Designing a minibinder against a Chitinophaga lipocalin-like protein

The target was a lipocalin-like protein from Chitinophaga, possibly a single domain of it.

Target sequence: MFTVAAQKTSPAFQLKQLSWLEGKWTRTNTKPGRSGYEEWKKITPLSWKGQGITLKGTDTAFVEQLALEVKKDTLYYVAVVAENNGPVYFRITEVNANGFICENSTHDFPKKIVYWRNGNVLRVITSDEKKSIGFLFQKQEKQ

Starting binder sequence: MKKIEEETKEKMLELLDELIKEVESQEEKDPDVLALIFRLKYRIERIKDFDKIQKKNIKIFIKELRFLLGDHEYVNELEEELKKV

Structure prediction before any mutation:
């Protein structure tokens, strides 16, 4: 008789699956004269910090402060931007070795964010019920 | 909401819809600008009044749009409309 035990997925295991995210990811779908990147650092096994930066020329246009944090045994994607009134939490609803889905149905836009990696290419798709916007990145090689 | 605030809301939504048309007509659509426009439009659609906090956040959106788009007629009009309230 063969018995398959359900795999228990903890926030620590979820973050370990996402270890490929660490480092710097350079935007590849920008208009001429514009650039950007997203950079992630592991602060603890359960708390990662990220930063998204959009530039025009050498000047920073805006910055997003990002985090992957655990609250009450649940993993959250956290975004802080100047035009919002504090952090916005998106609950991680799916995770595997290639990416994650996070959601906040009460947020205006986006309500859903998908990170999906294929090798050294990262796609980040932000969406709601009617529309979506995709951001493409290439992993930056360490110097 | 006051009559002037309703007029401002309607005009700002019209300007944002024109910006969306302009960006979406481009061969390579600008995802950074679209993201800002969608977020601002969503915010204005649901505004109950133009209080101090809402106006501050809308000003930040407009500043970010101007940074990305430069001198742009619709961004200038958005800024002028906000001054009315």
């Amino acid at each position: 008789m063969f018995t398959v035990a359900a795999q228990k997925t903890s926030p620590a295991f979820q973050l370990k699956q996402l270890s490929w995210l660490e480092g710097k990811w350079t935007r590849t779908n920008t208009k001429p004269g514009r650039s950007g990147y997203e950079e992630w650092k592991k602060i603890t096994p359960l708390s990662w910090k990220g930063q998204g930066i959009t530039l025009k020329g050498t000047d920073t246009a805006f910055v997003e402060q990002l985090a992957l944090e655990v609250k009450k045994d649940t993993l959250y994607y956290v975004a802080v931007v100047a035009e919002n009134n504090g952090p916005v939490y998106f609950r991680i609803t799916e995770v595997n070795a290639n990416g994650f889905i996070c959601e906040n149905s009460t947020h205006d836009f986006p309500k859903k964010i998908v990170y999906w990696r294929n090798g050294n290419v990262l796609r980040v798709i932000t969406s709601d019920e009617k529309k979506s916007i995709g951001f493409l990145f290439q992993k930056q090689e360490k110097q | 909401m006051k009559k002037i605030e309703e007029e401002t809301k309607e005009k700002m939504l019209e300007l944002l819809d024109e910006l969306i048309k302009e960006v979406e007509s481009q061969e390579e659509k600008d995802p950074d600008v679209l993201a800002l426009i969608f977020r601002l439009k969503y915010r204005i659609e649901r505004i109950k009044d133009f209080d101090k906090i809402q106006k501050k956040n809308i000003k930040i959106f407009i500043k970010e749009l101007r940074f990305l788009l430069g001198d742009h007629e619709y961004v200038n009009e958005l800024e002028e409309e906000l001054k009315k309230v």

All structures and binding effects described here were predicted by computation, and none was measured.

The first variant made Phe61Met and Phe67Trp in the binder. Phe61 had rested on target Glu83, and Phe67 on target Lys56, Asp59, Thr60 and Ala61. The model returned essentially unaltered binding, and the starting design remained the current lead. Met61 still met Glu83, and Trp67 kept a backbone hydrogen bond to Lys56 while covering a similar patch, suggesting that both sites tolerated other hydrophobic shapes.

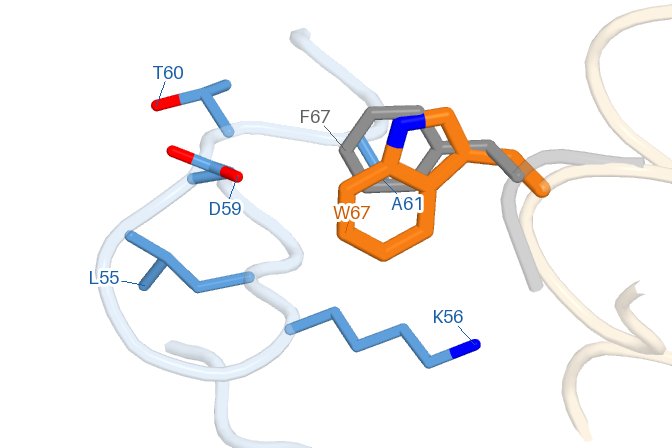
Phe67Trp beside target Lys56, Asp59 and Ala61, with the old side chain gray, the new one orange and target residues blue. These views use one predicted model apiece and draw its polar contacts as dashes; the description keeps to bonds found in a majority of the models.

The next variant combined Arg43Gln and Phe61Tyr. Arg43 had hydrogen-bonded to target Asn84 and the Glu83 backbone and formed a salt bridge with Asp108, while Phe61 lay against Glu83. For this pair, predicted binding was far lower. Gln43 bonded only to target Asn85, Tyr61 left Glu83, and binder Arg39 lost Glu83 too. Removing a positive charge from this acidic region was a plausible cause.

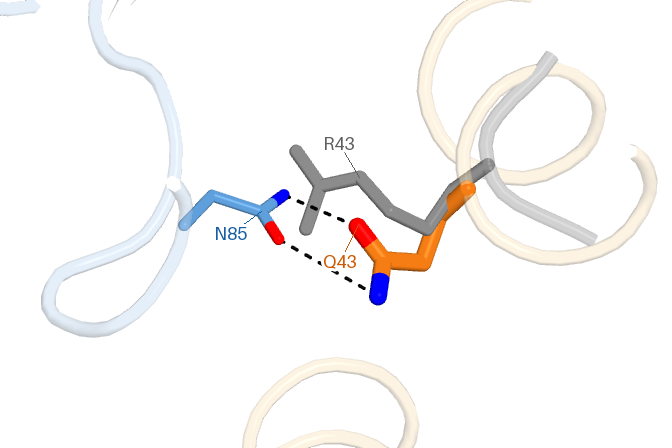
Arg43Gln near target Asn85, with the old binder superimposed on the new pose.

Ile53Glu, Phe61Leu and Glu64Tyr came next. Ile53 had grazed target Asn85, Phe61 had touched Glu83, and Glu64 had lain on Phe62, close to the like charge of Glu83. The short version was likely better binding, and this became the current lead. Glu53 hydrogen-bonded to Asn85, Leu61 stayed on Glu83, and Tyr64 stayed on Phe62 without the negative charge. Both the new bond and the relieved repulsion may have helped.

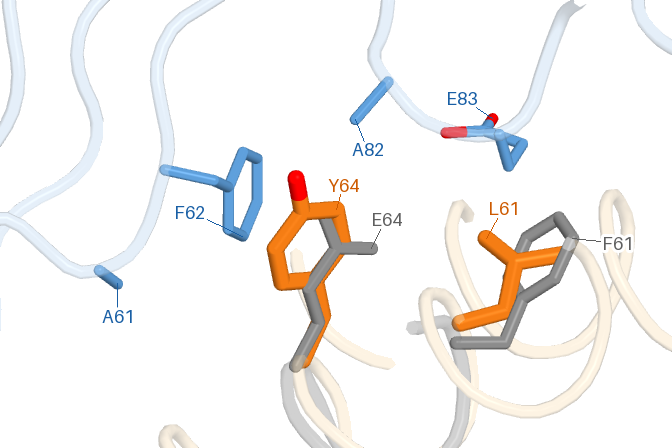
Glu64Tyr and Phe61Leu beside target Phe62, Ala82 and Glu83.

That lead received Leu36Phe, Tyr42Arg and Leu61Phe. Leu36 had touched target Phe62, Tyr42 had rested on Asp108 and Phe109 and hydrogen-bonded to Asp128, and Leu61 had met Glu83. The model indicated improved binding, so all three were carried forward. Arg42 kept the packing and formed a salt bridge with Asp128, while the phenylalanines kept their predecessors' partners. Charge pairing and fuller aromatic packing were both possible contributors.

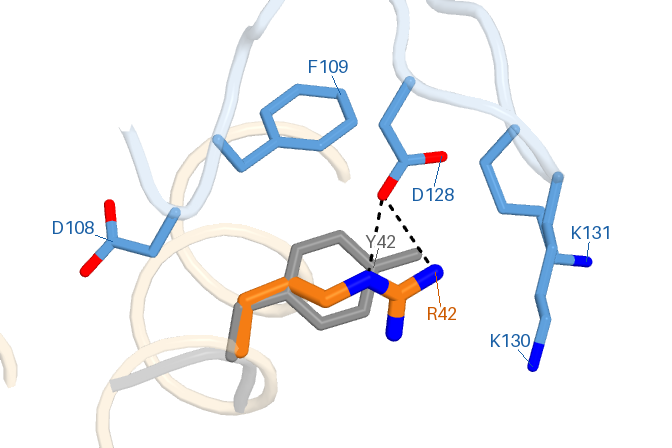
Tyr42Arg beside target Asp108, Phe109 and Asp128.

Ile20Glu and Leu68Met followed. Ile20, in the binder's first helix, had made no lasting target contact, and Leu68 had leaned on target Arg34. Here computed binding was higher, and the variant became the current lead. Glu20 paired with target Lys131, the flexible Met68 reached Ala61 as well as Arg34, and binder Tyr64 gained a hydrogen bond to Glu83. The changes probably helped by extending the interface at its edges.

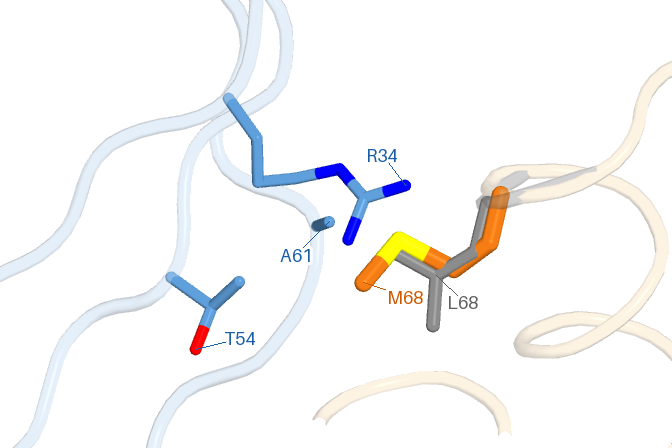
Leu68Met beside target Arg34, Thr54 and Ala61.

Another variant carried Arg42Asp, Tyr64Arg and Phe67Leu. Arg42 had paired with target Asp128, Tyr64 had engaged Phe62 and Glu83, and Phe67 had covered Lys56 and Asp59 through Ala61. The verdict was likely worse binding, and the lead stood. Arg64 formed a salt bridge with Glu83, but Asp42 put a negative charge beside Asp128, and Leu67 covered less surface. The charge reversal at position 42 was a reasonable suspect.

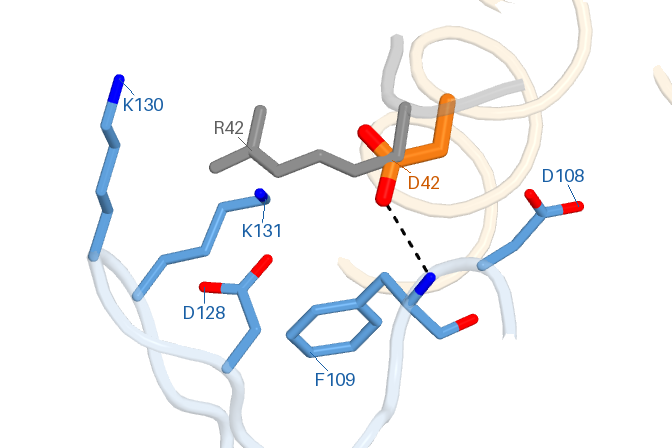
Arg42Asp beside target Asp108, Phe109 and Asp128.

Lys59Arg, Lys63Asp and Phe67Ile were then tried. Neither binder lysine had consistently touched the target, whereas Phe67 had spread from target Lys56 to Ala61. Modelled binding was about unaltered, and the changes were not kept. Arg59 and Asp63 stayed clear of the target. Ile67 packed only against Ala61 but retained the backbone bond to Lys56, so a large ring seemed dispensable there.

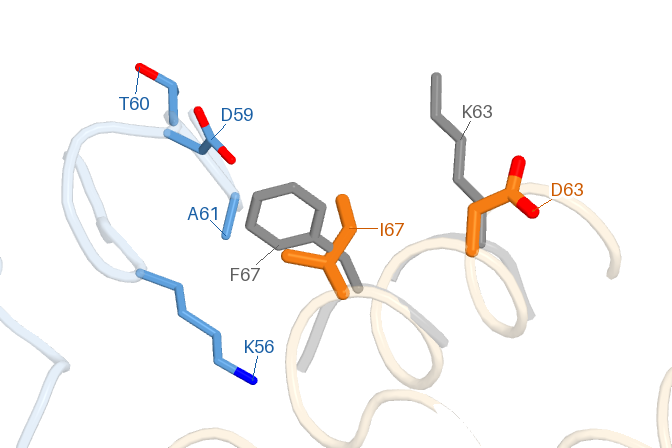
Phe67Ile and Lys63Asp, with target Lys56, Asp59, Thr60 and Ala61.

Gln26Glu and Arg39Gln were combined with Phe67Ile. Gln26 had hydrogen-bonded to target Lys31, Arg39 had paired with Glu83 and lain on Phe109, and Phe67 had covered its patch around Ala61. For this set, expected binding was much lower. Glu26 formed a salt bridge with Lys31, but Gln39 kept only Phe109, and binder Arg43 lost its hydrogen bonds to Glu83 and Asn84. Since Ile67 had been tolerated before, suspicion fell mainly on losing Arg39.

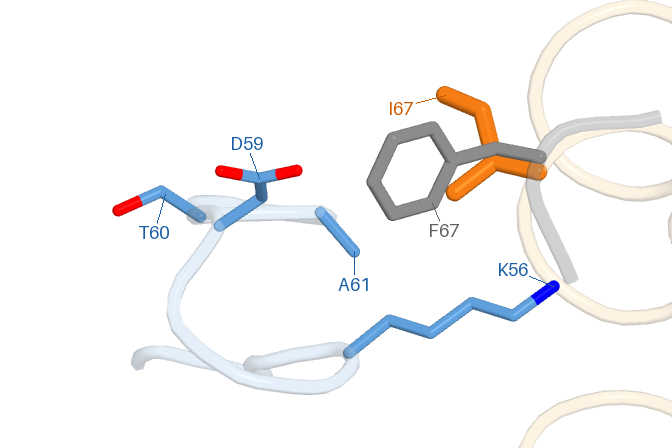
Phe67Ile beside target Lys56, Asp59, Thr60 and Ala61.

Asp32Gly and Ala35Val altered the binder's second helix. Asp32 had made salt bridges with target Arg27 and Arg34, and Ala35 had just brushed Ile133 and Phe135. In short, binding was likely worse. Val35 settled against both hydrophobic residues, but Gly32 gave up the salt bridges. That loss, perhaps with glycine loosening the helix, apparently outweighed the added packing.

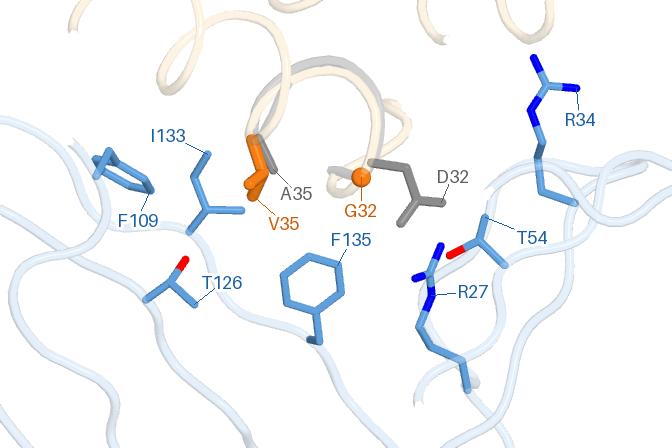
Ala35Val and Asp32Gly beside target Arg27, Arg34, Ile133 and Phe135.

Next were Ala35Gly, Glu53Asp and Tyr64Asp. Ala35 had lightly touched target Ile133 and Phe135, Glu53 had bonded to Asn85, and Tyr64 had engaged Phe62 and Glu83. The model gave severely impaired binding. Gly35 offered little contact, the shorter Asp53 lost its hydrogen bond, and Asp64 left Phe62 and placed a negative charge near Glu83. This probably undid the earlier gains at positions 53 and 64.

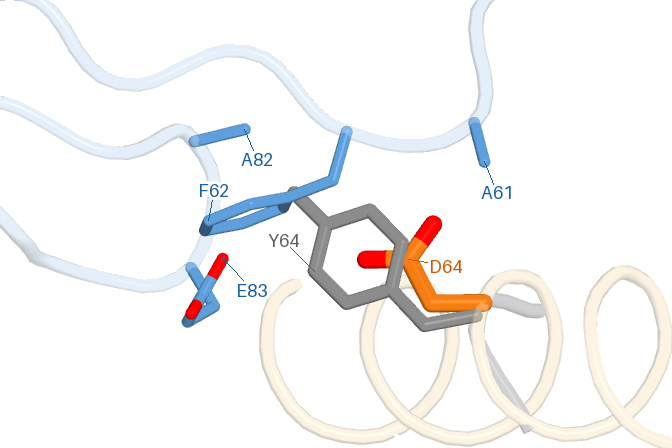
Tyr64Asp beside target Phe62, Ala82 and Glu83.

Leu34Phe and Arg39Phe introduced aromatic rings. Leu34 had rested on target Ile133, and Arg39 had engaged Glu83 and Phe109. Predicted binding was far lower. The binder could not be placed reliably, so its contacts offered no explanation, although phenylalanine could not have replaced the salt bridge to Glu83.

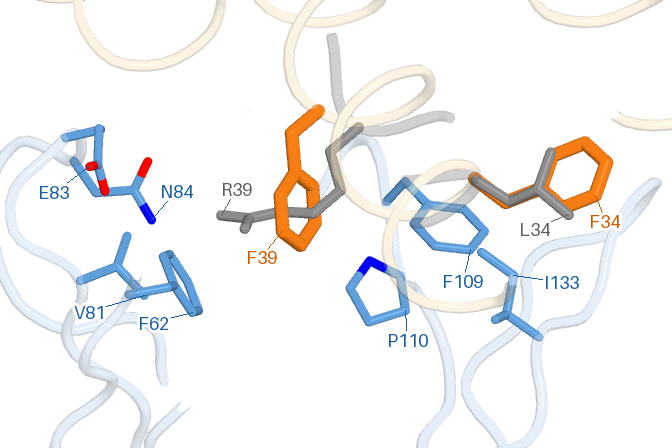
Arg39Phe and Leu34Phe, with target Glu83, Phe109 and Ile133.

Phe36Tyr, Arg39Tyr and Arg46Met formed another variant. Phe36 had touched target Phe62, Arg39 had paired with Glu83, and Arg46 had lain on Asp108 and bonded to the backbone of Thr106 and His107. The summary was likely much worse binding. No trustworthy arrangement emerged, leaving the cause uncertain, but the binder had shed positive charge facing an acidic surface.

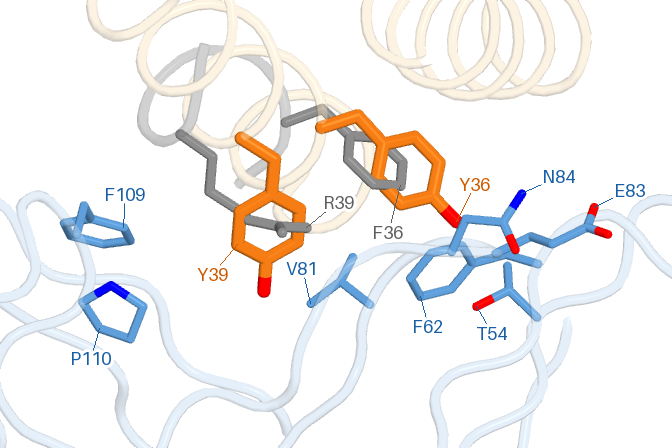
Arg39Tyr and Phe36Tyr, with target Phe62, Glu83 and Phe109.

Gln26Glu and Phe67Ile were also tried with Arg43Lys. Gln26 had bonded to target Lys31, Phe67 had lain around Ala61, and Arg43 had linked Glu83, Asn84 and Asp108. The calculation pointed to impaired binding. Glu26 paired with Lys31, and Ile67 kept only Ala61. Lys43 held Asp108 but lost the hydrogen bonds to Glu83 and Asn84, suggesting that arginine's branched tip mattered beyond its charge.

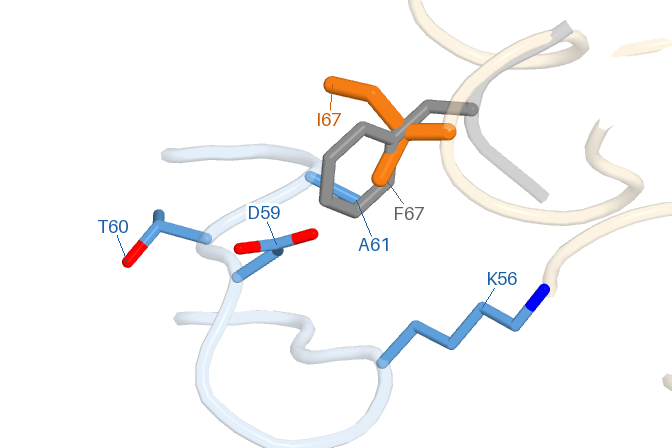
Phe67Ile near target Lys56, Asp59, Thr60 and Ala61.

Glu20Met, Asp32Thr and Arg39Asn each removed a charge. Glu20 had paired with target Lys131, Asp32 with Arg27 and Arg34, and Arg39 with Glu83. For these changes, computed binding was much lower. The binder's position was too uncertain to interpret, though none of the replacements could have maintained those salt bridges.

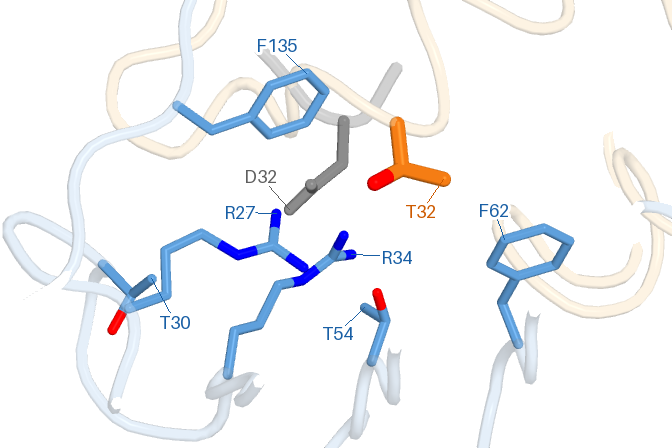
Asp32Thr, with target Arg27, Arg34 and Phe135.

Arg39Phe was then joined by Asn57Gln and Tyr64Arg. All three old residues had touched target Glu83, with Arg39 also on Phe109, Asn57 bonded to Asn85 and Tyr64 on Phe62. In brief, binding was likely far worse. Phe39 lay on Asp108, Gln57 merely grazed Asn85, and Arg64 kept only Phe62. All had left Glu83, which plausibly explained the drop.

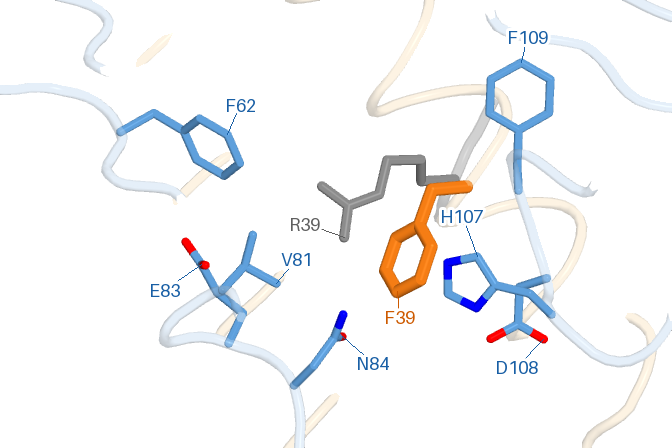
Arg39Phe beside target Glu83, Asp108 and Phe109.

Gln26Glu, Asp30Asn and Arg43Phe were made together. Gln26 and Asp30 had contacted target Lys31, Asp30 had also paired with Arg34, and Arg43 had linked Glu83, Asn84 and Asp108. The model predicted greatly impaired binding. No dependable complex was obtained, so lost salt bridges at positions 30 and 43 remained only a possible cause.

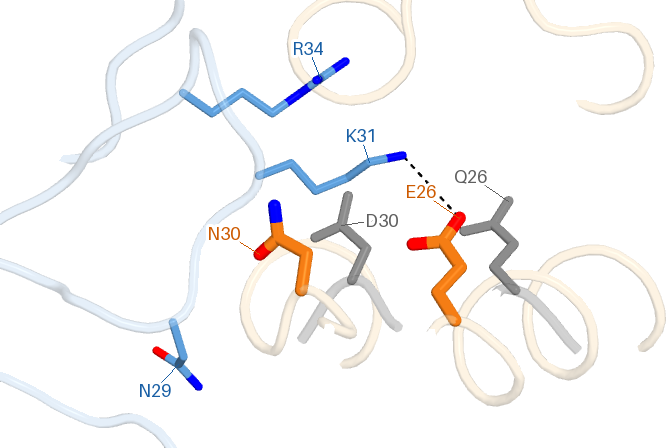
Asp30Asn and Gln26Glu, with target Asn29, Lys31 and Arg34.

The best design overall was the fifth variant, which differed from the start by Ile20Glu, Leu36Phe, Tyr42Arg, Ile53Glu, Glu64Tyr and Leu68Met. It was predicted to bind far better than the starting design, with a confidently modelled interface.

Final binder sequence: MKKIEEETKEKMLELLDELEKEVESQEEKDPDVLAFIFRLKRRIERIKDFDKEQKKNIKIFIKYLRFMLGDHEYVNELEEELKKV

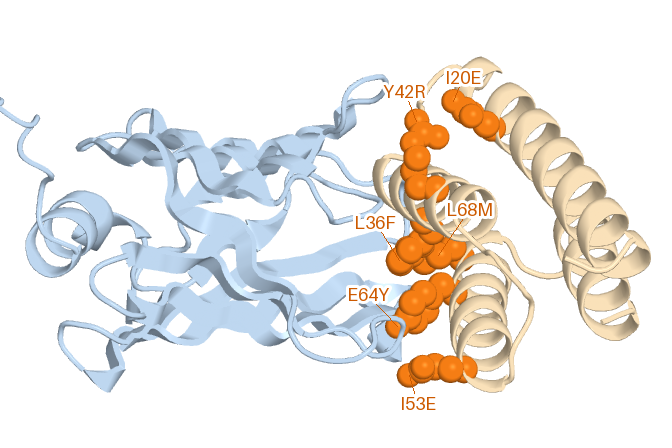
The final complex, with the target pale blue, the binder pale orange and side chains that differ from the start as orange spheres.

The predictions favored arginine at binder positions 39, 42 and 43, facing target Glu83, Asp128 and Asp108. They also favored acidic residues at binder positions 30 and 32, facing target Arg34 and Arg27, and glutamate at 20 and 53, reaching target Lys131 and Asn85. Binder Phe36 and Tyr64 suited target Phe62, while the unvaried Pro31, Phe38 and Ile60 supplied further packing. Binder positions 61, 67 and 68 accepted more than one hydrophobic side chain.

Because changes always came in groups, no single residue's contribution was isolated. Still, every variant that replaced binder Arg39, Arg43 or Asp32 was predicted to bind worse. The predictions favored keeping those residues and avoiding negative charge at binder positions 42 and 64, where it would face the target's own acidic side chains.